Substitutions in a minibinder against a GNAT family protein

A loop tryptophan was the most distinctive residue of this site on the target, a GNAT family protein from Betaproteobacteria. It lay between an acidic stretch and a short helix, with strand residues completing the surface. All structures and binding effects described here were computational predictions, and none was measured experimentally.

Target sequence: MNIRRLLVSDAPAVQALRLAGLLEAPTAFGSSHEEEKDWPTSVVATLLQHGVDLAFFGAFRAQSLIGAVAFDRERVTHRSHKGLIWGMYVLPDYRSMGVARALLAHLLAFAADVPGVRQLNATVNSGNAIALRLFESFGFRAFGVEPDAMFIAGQFHSETHLCLHLSSTSTR

Starting binder, 65 residues: KKHTRKARKMLKLHAPNQKVEKAIKKLEDAAGKDAEKRKAVKELADKLSYIYFEKVRAIAMEGYR

In silico complex, binder last:
Amino acid sequence: MNIRRLLVSDAPAVQALRLAGLLEAPTAFGSSHEEEKDWPTSVVATLLQHGVDLAFFGAFRAQSLIGAVAFDRERVTHRSHKGLIWGMYVLPDYRSMGVARALLAHLLAFAADVPGVRQLNATVNSGNAIALRLFESFGFRAFGVEPDAMFIAGQFHSETHLCLHLSSTSTR
Amino acid sequence: KKHTRKARKMLKLHAPNQKVEKAIKKLEDAAGKDAEKRKAVKELADKLSYIYFEKVRAIAMEGYR
């Protein structure tokens, strides 16, 4: 398994993986398959070409993309010290093999070198104990639960908000 | 038949950008090997690409916060 930053040439694979996730695990996403299924692939390519404040990381088995995650720095001046983590997804056949852990570790290493970013925020469906434990194992702390954050297939879902403060004692 | 608001916003953004990309290509062709003209076209293209990127990102991020 290899973890690397995703490039413009990866856009078709990135789009396919995301659409698969939106179908397979809709409760893990704020967007729906219907909202994204008709996006031109060049839109996804556009998201991949600007990596200063937005970076996607992928896990590959051989030449196949099997999981991904995004780091996205907040653009608003008063929030620009914050990085968002979103789009974490691993194909079902590759779960419980350390893929999500490896992706998050890679993202954290990248974020530590982004000048001015001092914290990372993530949001997880409160019913996803595996994802919650994963983030907590990296030192993320839950700081709130948003009731009724999503309404999917007739059911309300809460979201847990987590934060990791990046060490000020690091070389950055 | 039915398009969501987010899907419609993305489609409405994409089509005009294709026209911009075509216009940039024409400017690149007109600049030929002129180093100064090529630099000016590249600077314009980079600015327009970043503006488009920010709009795409904003739509893509709807529902993540």
């Amino acid at each position: 398994m290899n973890i690397r930053r995703l490039l413009v040439s990866d856009a078709p694979a990135v789009q396919a993986l995301r659409l698969a996730g939106l179908l397979e695990a809709p409760t893990a996403f704020g967007s729906s398959h219907e909202e994204e299924k008709d996006w031109p692939t060049s839109v996804v390519a556009t998201l991949l070409q600007h990596g200063v404040d937005l970076a996607f990381f992928g896990a590959f088995r051989a030449q196949s993309l099997i999981g991904a995650v995004a780091f996205d720095r907040e653009r608003v001046t008063h929030r620009s010290h914050k990085g968002l983590i979103w789009g974490m997804y691993v194909l079902p056949d590759y779960r419980s093999m350390g893929v999500a852990r490896a992706l998050l570790a890679h993202l954290l290493a990248f974020a530590a070198d982004v000048p001015g970013v001092r914290q990372l925020n993530a949001t997880v469906n409160s019913g996803n104990a595996i994802a919650l434990r994963l983030f907590e194992s990296f030192g993320f702390r839950a700081f709130g639960v948003e009731p009724d954050a999503m309404f999917i297939a007739g059911q309300f879902h809460s979201e847990t908000h987590l934060c990791l403060h990046l060490s000020s004692t690091s070389t950055r | 038949k039915k398009h969501t608001r987010k899907a419609r916003k993305m489609l409405k953004l994409h089509a005009p950008n294709q026209k911009v990309e075509k216009a940039i290509k024409k400017l690149e062709d007109a600049a030929g090997k002129d180093a100064e003209k090529r630099k000016a076209v590249k600077e314009l293209a980079d600015k327009l690409s970043y503006i488009y990127f920010e709009k795409v990102r904003a739509i893509a991020m709807e529902g993540y916060r």

The binder had two helices. In the starting model, helix 1 lay against target W39, P40 and V43, while helix 2 ran past target T46, L47 and L54 toward D72, R75 and W86. A script chose the substitutions. Each mutant was made from, and compared with, the best design so far, called the parent. Substitution positions always refer to the binder.

Mutant 1. With A to S at position 7, F to K at 53 and R to L at 57, the binder was predicted to grip the target less well. In the parent, A7 of helix 1 only grazed target E34, E35 and W39. On helix 2, F53 rested against target T46, L47, H50 and L54, and R57 formed a salt bridge with target D72. The mutant could not be placed reliably, so its contacts were unknown. Removing an aromatic ring and an ion pair together may have been costly, but the effects could not be separated. The starting design remained the parent.

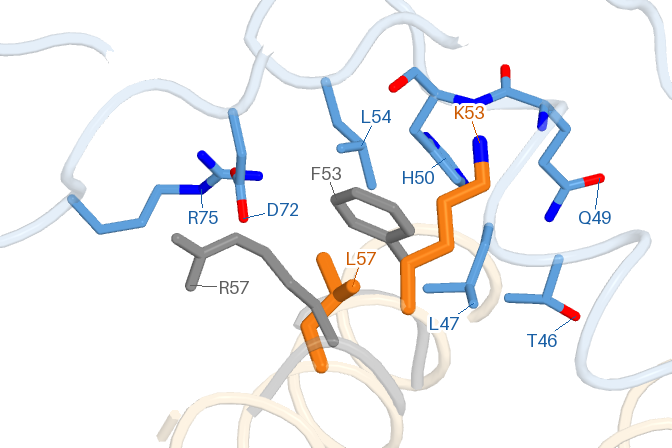
R57L and F53K near target T46, L47, L54, D72 and R75, with the mutant laid onto the parent's pose, old side chains in gray, new ones in orange and target residues in blue. These views use one predicted model apiece and draw its polar contacts as dashes; some don't hold up in repeat predictions, and the text doesn't count them.

Mutant 2. A to K at position 30, F to K at 53 and A to L at 60 together produced tighter predicted binding. Position 30, in helix 1, had no lasting target contact in either form. K53 covered less of the target than the phenylalanine had, but stayed against T46 and hydrogen bonded to the backbone of H50. On helix 2, A60 had touched target W39 and L47, whereas L60 lay against both W39 and W86. A larger aliphatic side chain plausibly suited those indole rings, although no substitution was tested alone. Binder R65 lost its salt bridge with target E74, along with its proximity to the like-charged R79. This mutant became the parent.

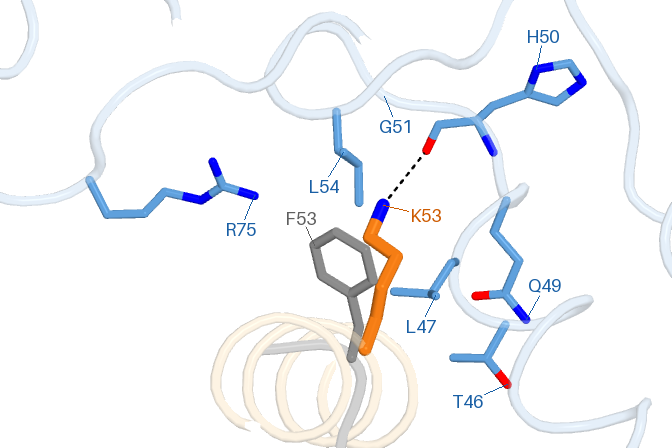
F53K beside target T46, L47, Q49, H50 and L54.

Mutant 3. The modeled complex suggested that R to L at position 57, on its own, greatly loosened binding. The parent's arginine lay against target L54 and D72 and paired with the D72 carboxylate, despite the nearby positive charge of target R75. Leucine could offer no such pairing, and no dependable bound arrangement emerged. This parent appeared to rely on the arginine, and the substitution was dropped.

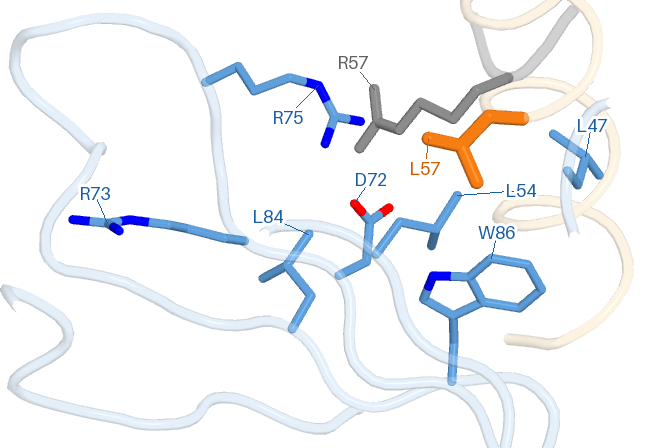
R57L among target L47, L54, D72, R75 and W86.

Mutant 4. For T to S at position 4, R to K at 57 and Y to W at 64, the prediction was much weaker binding than the parent's. T4, in the N-terminal loop, had rested on target E34 and E35, and Y64, in the C-terminal loop, on target G30. Lysine kept the charge at 57 but lacked the reach and hydrogen-bonding geometry of arginine. Serine removed a methyl group, and tryptophan added bulk. The mutant's position on the target was unresolved, and any of these seemingly conservative changes could have contributed. None was kept.

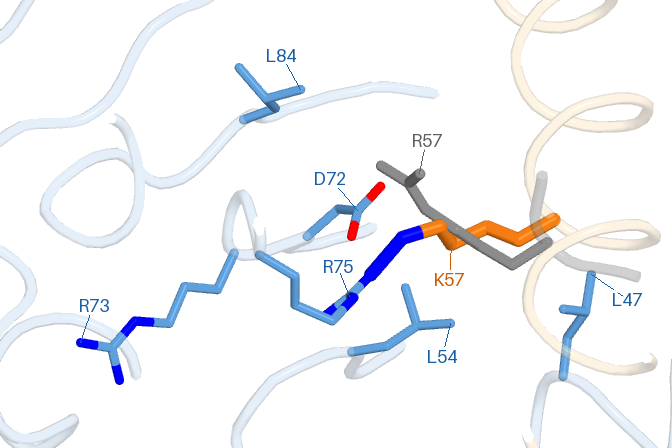
R57K near target L54, D72 and R75.

Mutant 5. When Y to Q at position 50, Y to F at 52 and M to P at 61 were applied, predicted binding weakened sharply. All lay in helix 2, where Y50 had brushed target D53, Y52 had leaned on T46 and M61 had covered W86. No convincing complex was obtained. Proline was a reasonable suspect, since it lacks the amide hydrogen a helix needs and could not reach as far as methionine, but its effect was not isolated. The parent stood.

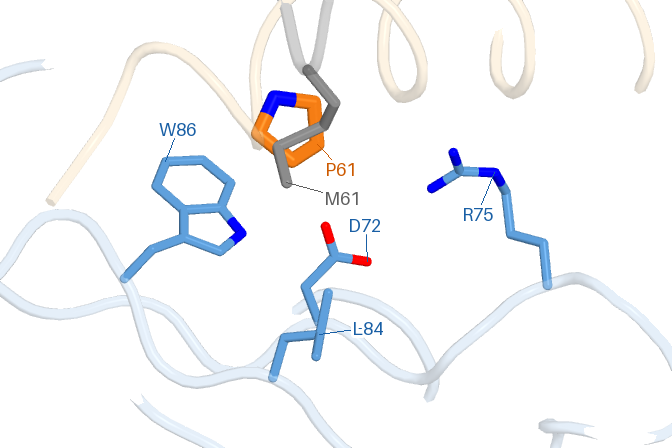
M61P near target D72, R75, L84 and W86.

Mutant 6. With L to I at position 60 and R to F at 65, the binder was expected to hold the target far less well. L60 had contacted target W39 and W86, and the terminal R65 had lain against target E146. The mutant found no well-defined placement. Isoleucine branches closer to the backbone and might have fitted the tryptophans poorly, while phenylalanine removed a positive charge beside an acidic residue. Both substitutions were discarded.

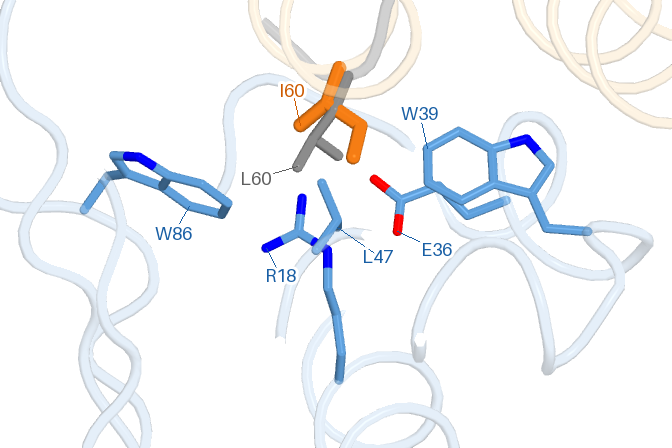
L60I near target W39, L47 and W86.

Mutant 7. H to Y at position 3, A to S at 7 and Y to H at 64 gave tighter computed binding than the parent. Y3, in the N-terminal loop, rested on target D38 as the histidine had, and S7 remained at the fringe of target E35 and W39, now also grazing D38. H64 kept the contact with target G30 and added a hydrogen bond to its backbone. Glycine leaves its backbone accessible, which could suit a compact polar ring, though the gain belonged to the set as a whole. All three were carried into the new parent.

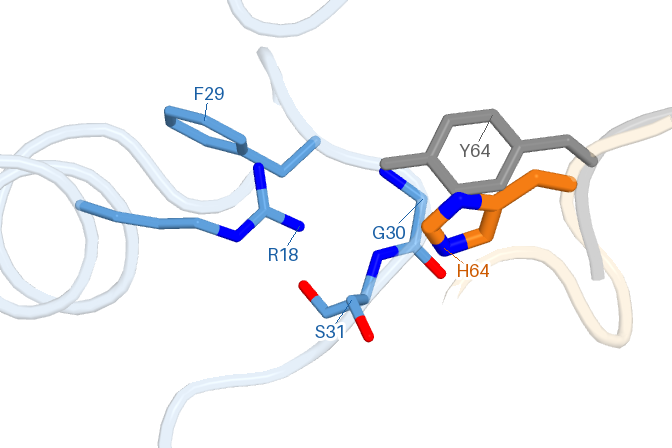
Y64H beside target R18, F29, G30 and S31.

Mutant 8. The model suggested that V to I at position 20, E to Q at 28 and H to E at 64 left binding about unchanged. Positions 20 and 28, in helix 1, made no regular contact with the target before or after. E64 still lay on target G30 but hydrogen bonded to the backbone of S31 instead, and binder I59 came against target W39. One backbone hydrogen bond may simply have stood in for another. The parent was retained.

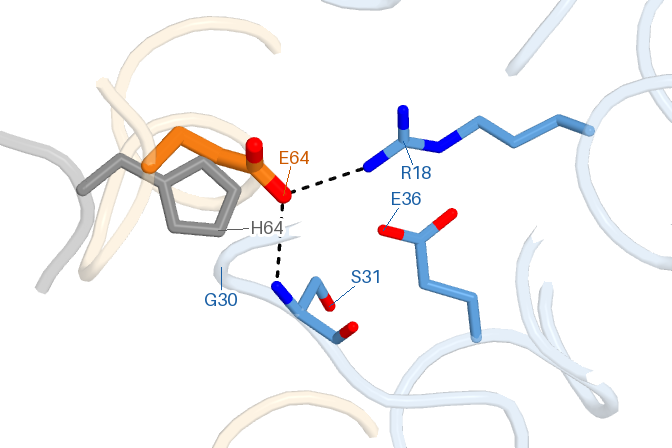
H64E near target R18, G30, S31 and E36.

Mutant 9. For S to R at position 7, V to M at 56 and H to T at 64, binding was predicted to be weaker. R7 gained a salt bridge with target D38, but binder Y3 left that residue. V56, on helix 2, had touched target V43 and L47, while M56 touched only V43. T64 scarcely reached target G30 and made no hydrogen bond to it. Elsewhere, binder M10 replaced L11 against target P40, and binder I59 met W39. The new ion pair apparently did not offset the lost packing and hydrogen bonding, and the mutant was set aside.

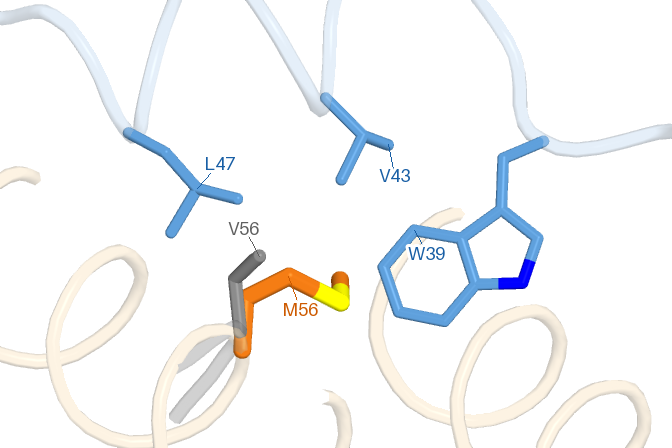
V56M beside target W39, V43 and L47.

Mutant 10. When R to L at position 57 was applied alone to the current parent, predicted binding fell steeply. The arginine had again rested on target L54 and formed a salt bridge with D72, close to R75. As in mutant 3, the leucine version had no reliable bound position. The substitutions inherited from mutant 7 had evidently not made the arginine dispensable, and the parent was unchanged.

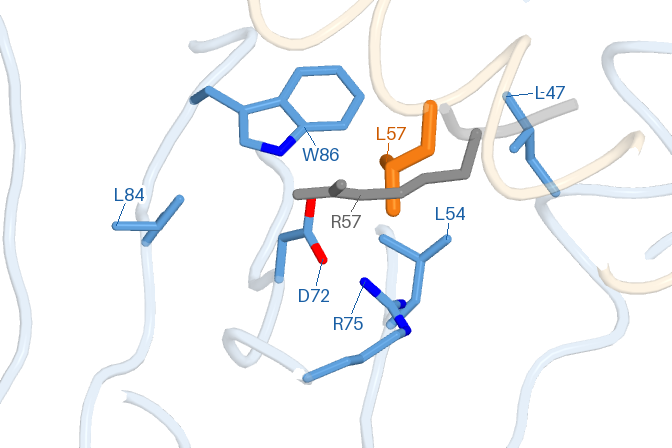
R57L near target L47, L54, D72, R75 and W86.

Mutant 11. With Y to F at position 52, K to I at 53 and R to E at 57, the modeled grip on the target was far poorer. Y52 had contacted target T46. K53 had lain on target T46 and L54, with its hydrogen bond now going to the backbone of Q49, a bond that an isoleucine side chain could not make. Glutamate at 57 would have put a negative charge near target D72, the arginine's former partner. The complex was too uncertain to confirm either explanation, and nothing was carried forward.

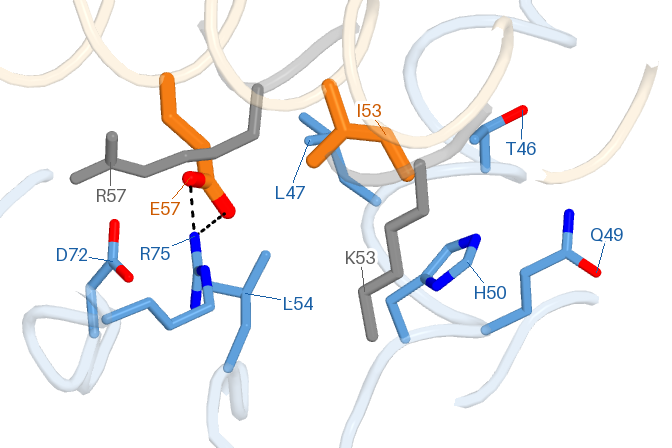
R57E and K53I near target T46, Q49, L54, D72 and R75.

Mutant 12. E to K at position 43 combined with R to L at 57 produced tighter predicted binding. L57 gave up the salt bridge with target D72 and settled against target L47 and L54, a nonpolar patch well matched to leucine. The arginine's proximity to target R75 was gone, and binder V56 gained contact with target T46. Position 43, in helix 2, had no persistent target contact in either form, yet it was the only difference from mutant 10. K43 therefore made the leucine favorable in this background, for reasons the contacts did not reveal. An effect on the binder's fold or overall charge was possible. The pair was kept in the new parent.

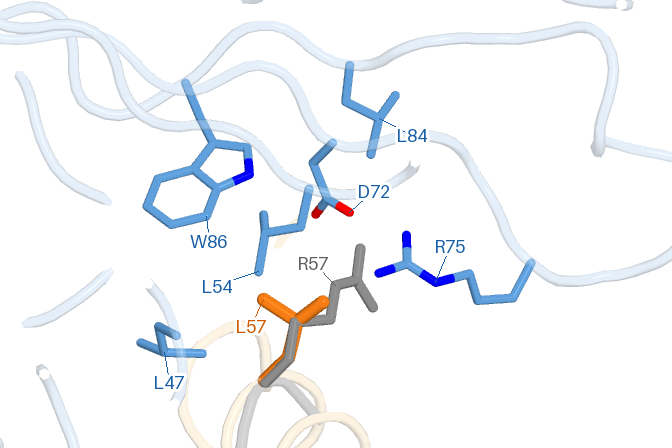
R57L against target L47 and L54, with D72, R75 and W86 nearby.

Mutant 13. Modeling indicated that K to V at position 33 with R to G at 38 loosened binding markedly. Neither binder K33, in the loop between the helices, nor binder R38, in helix 2, had maintained contact with the target. Even so, the mutant could not be positioned with any certainty. Glycine tends to destabilize helices and valine restricts the backbone, so the cause may have lain in the binder's own structure. Neither substitution was adopted.

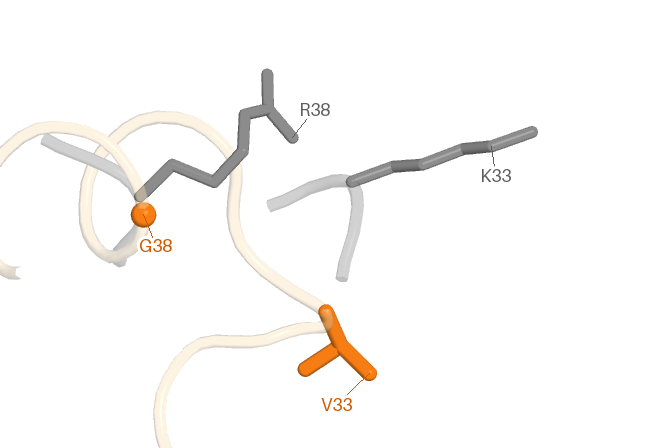
K33V and R38G, with the mutant laid onto the parent's pose and no target residue close enough to draw.

Mutant 14. For I to E at position 51 alone, the prediction was a large loss of binding. I51 sat in helix 2 without regular target contact, and the mutant yielded no trustworthy complex. Interface contacts did not explain this. If the isoleucine helped hold the helices together, a carboxylate in its place would have been poorly accommodated. I51 was retained.

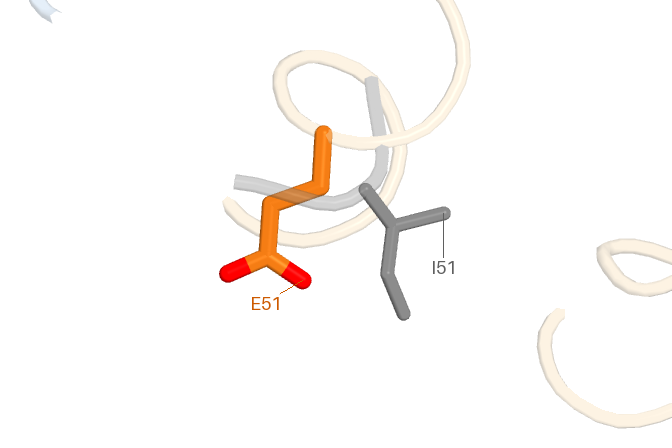
I51E, with no target residue close enough to draw.

Mutant 15. When A to E at position 23 was applied, computed binding weakened greatly. This helix 1 alanine also lay away from the target, and the mutant's bound position was undetermined. A larger, charged side chain might have crowded the binder's interior, but the contacts offered no evidence on the point. The parent stayed as it was.

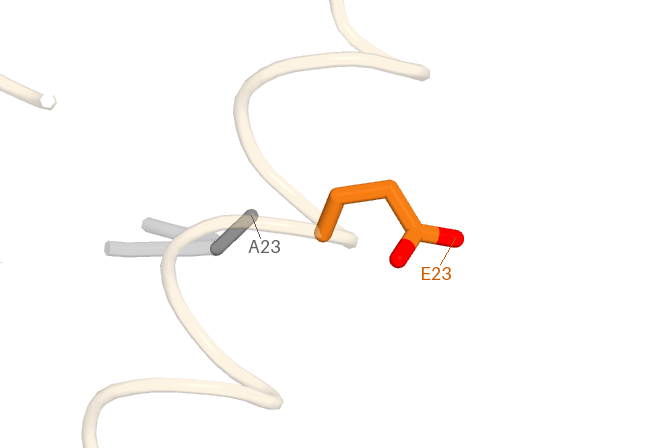
A23E, with the mutant laid onto the parent's pose and no target residue close enough to draw.

Mutant 16. With L to R at position 11, E to L at 54 and R to K at 65, the binder was predicted to grip much more weakly. L11, on helix 1, had rested on target P40, and binder E54, on helix 2, had formed a salt bridge with target R75. R65 no longer had a consistent partner. No credible complex resulted. Putting a charge against a nonpolar proline ring and removing an ion pair were both plausible causes, and neither was tested separately. All three substitutions were dropped.

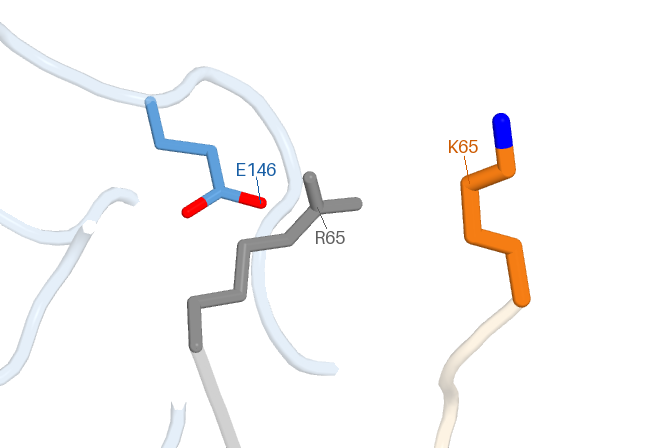
R65K near target E146, with the mutant laid onto the parent's pose.

Mutant 17. P to A at position 16 produced tighter predicted binding than the parent. Neither residue engaged the target from this helix 1 position, but contacts appeared elsewhere. Binder H14 regained the hydrogen bond to target S42 seen in the starting design, K53 reached target L47, and L57 reached target W86. Replacing proline with helix-favoring alanine may have let the helices seat more closely on the site. The substitution was kept.

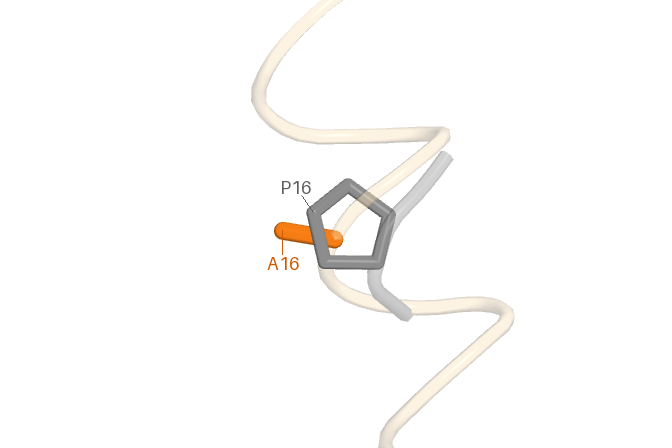
P16A, with no target residue close enough to draw.

Mutant 17 was the best design overall, with a confidently modeled interface and far stronger predicted binding than the start. It carried Y3, S7, A16, K30, K43, K53, L57, L60 and H64 in place of the original residues.

Final binder: KKYTRKSRKMLKLHAANQKVEKAIKKLEDKAGKDAEKRKAVKKLADKLSYIYKEKVLAILMEGHR

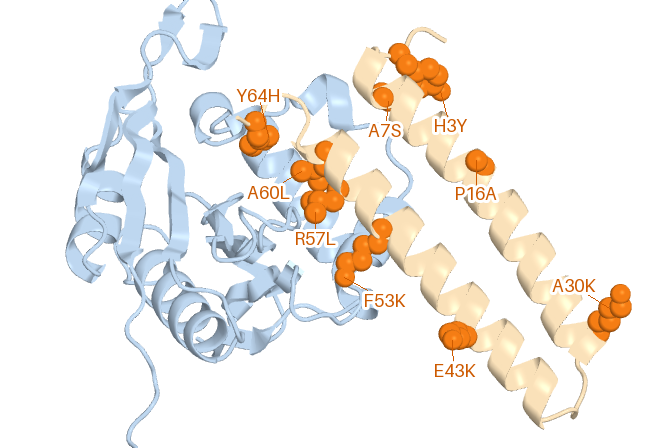
The whole final complex, with the target in pale blue, the binder in pale orange and side chains that differ from the start as orange spheres.

For this target, the predictions favored a nonpolar center. Binder M10, L11 and H14 covered target W39, P40 and V43, and binder Y52 lay on T46. Medium-sized nonpolar side chains at binder positions 56, 57, 60 and 61 spanned target V43, L47, L54 and both tryptophans. Leucine at 57 was favored only alongside K43. Without that lysine, arginine paired with target D72 was preferred.

Around this center, the models favored polar partners. Binder K53 combined packing with a hydrogen bond to the target backbone, and position 64 did well with a side chain able to bond to the backbone of target G30 or S31. Binder K6, H14 and S49 hydrogen bonded to target S31, S42 and Q49, respectively. Binder K1 paired with target D38 and binder E54 with target R75, while binder Y3 and T4 rested on the acidic stretch.

The predictions argued against glutamate at binder positions 23 and 51 and against proline at 16. Less certainly, because other substitutions accompanied them, they disfavored glycine or proline within helix 2, arginine at 11, glutamate at 57 and loss of the acid at 54. A new salt bridge did not guarantee better predicted binding, and residues away from the target could matter as much as those touching it.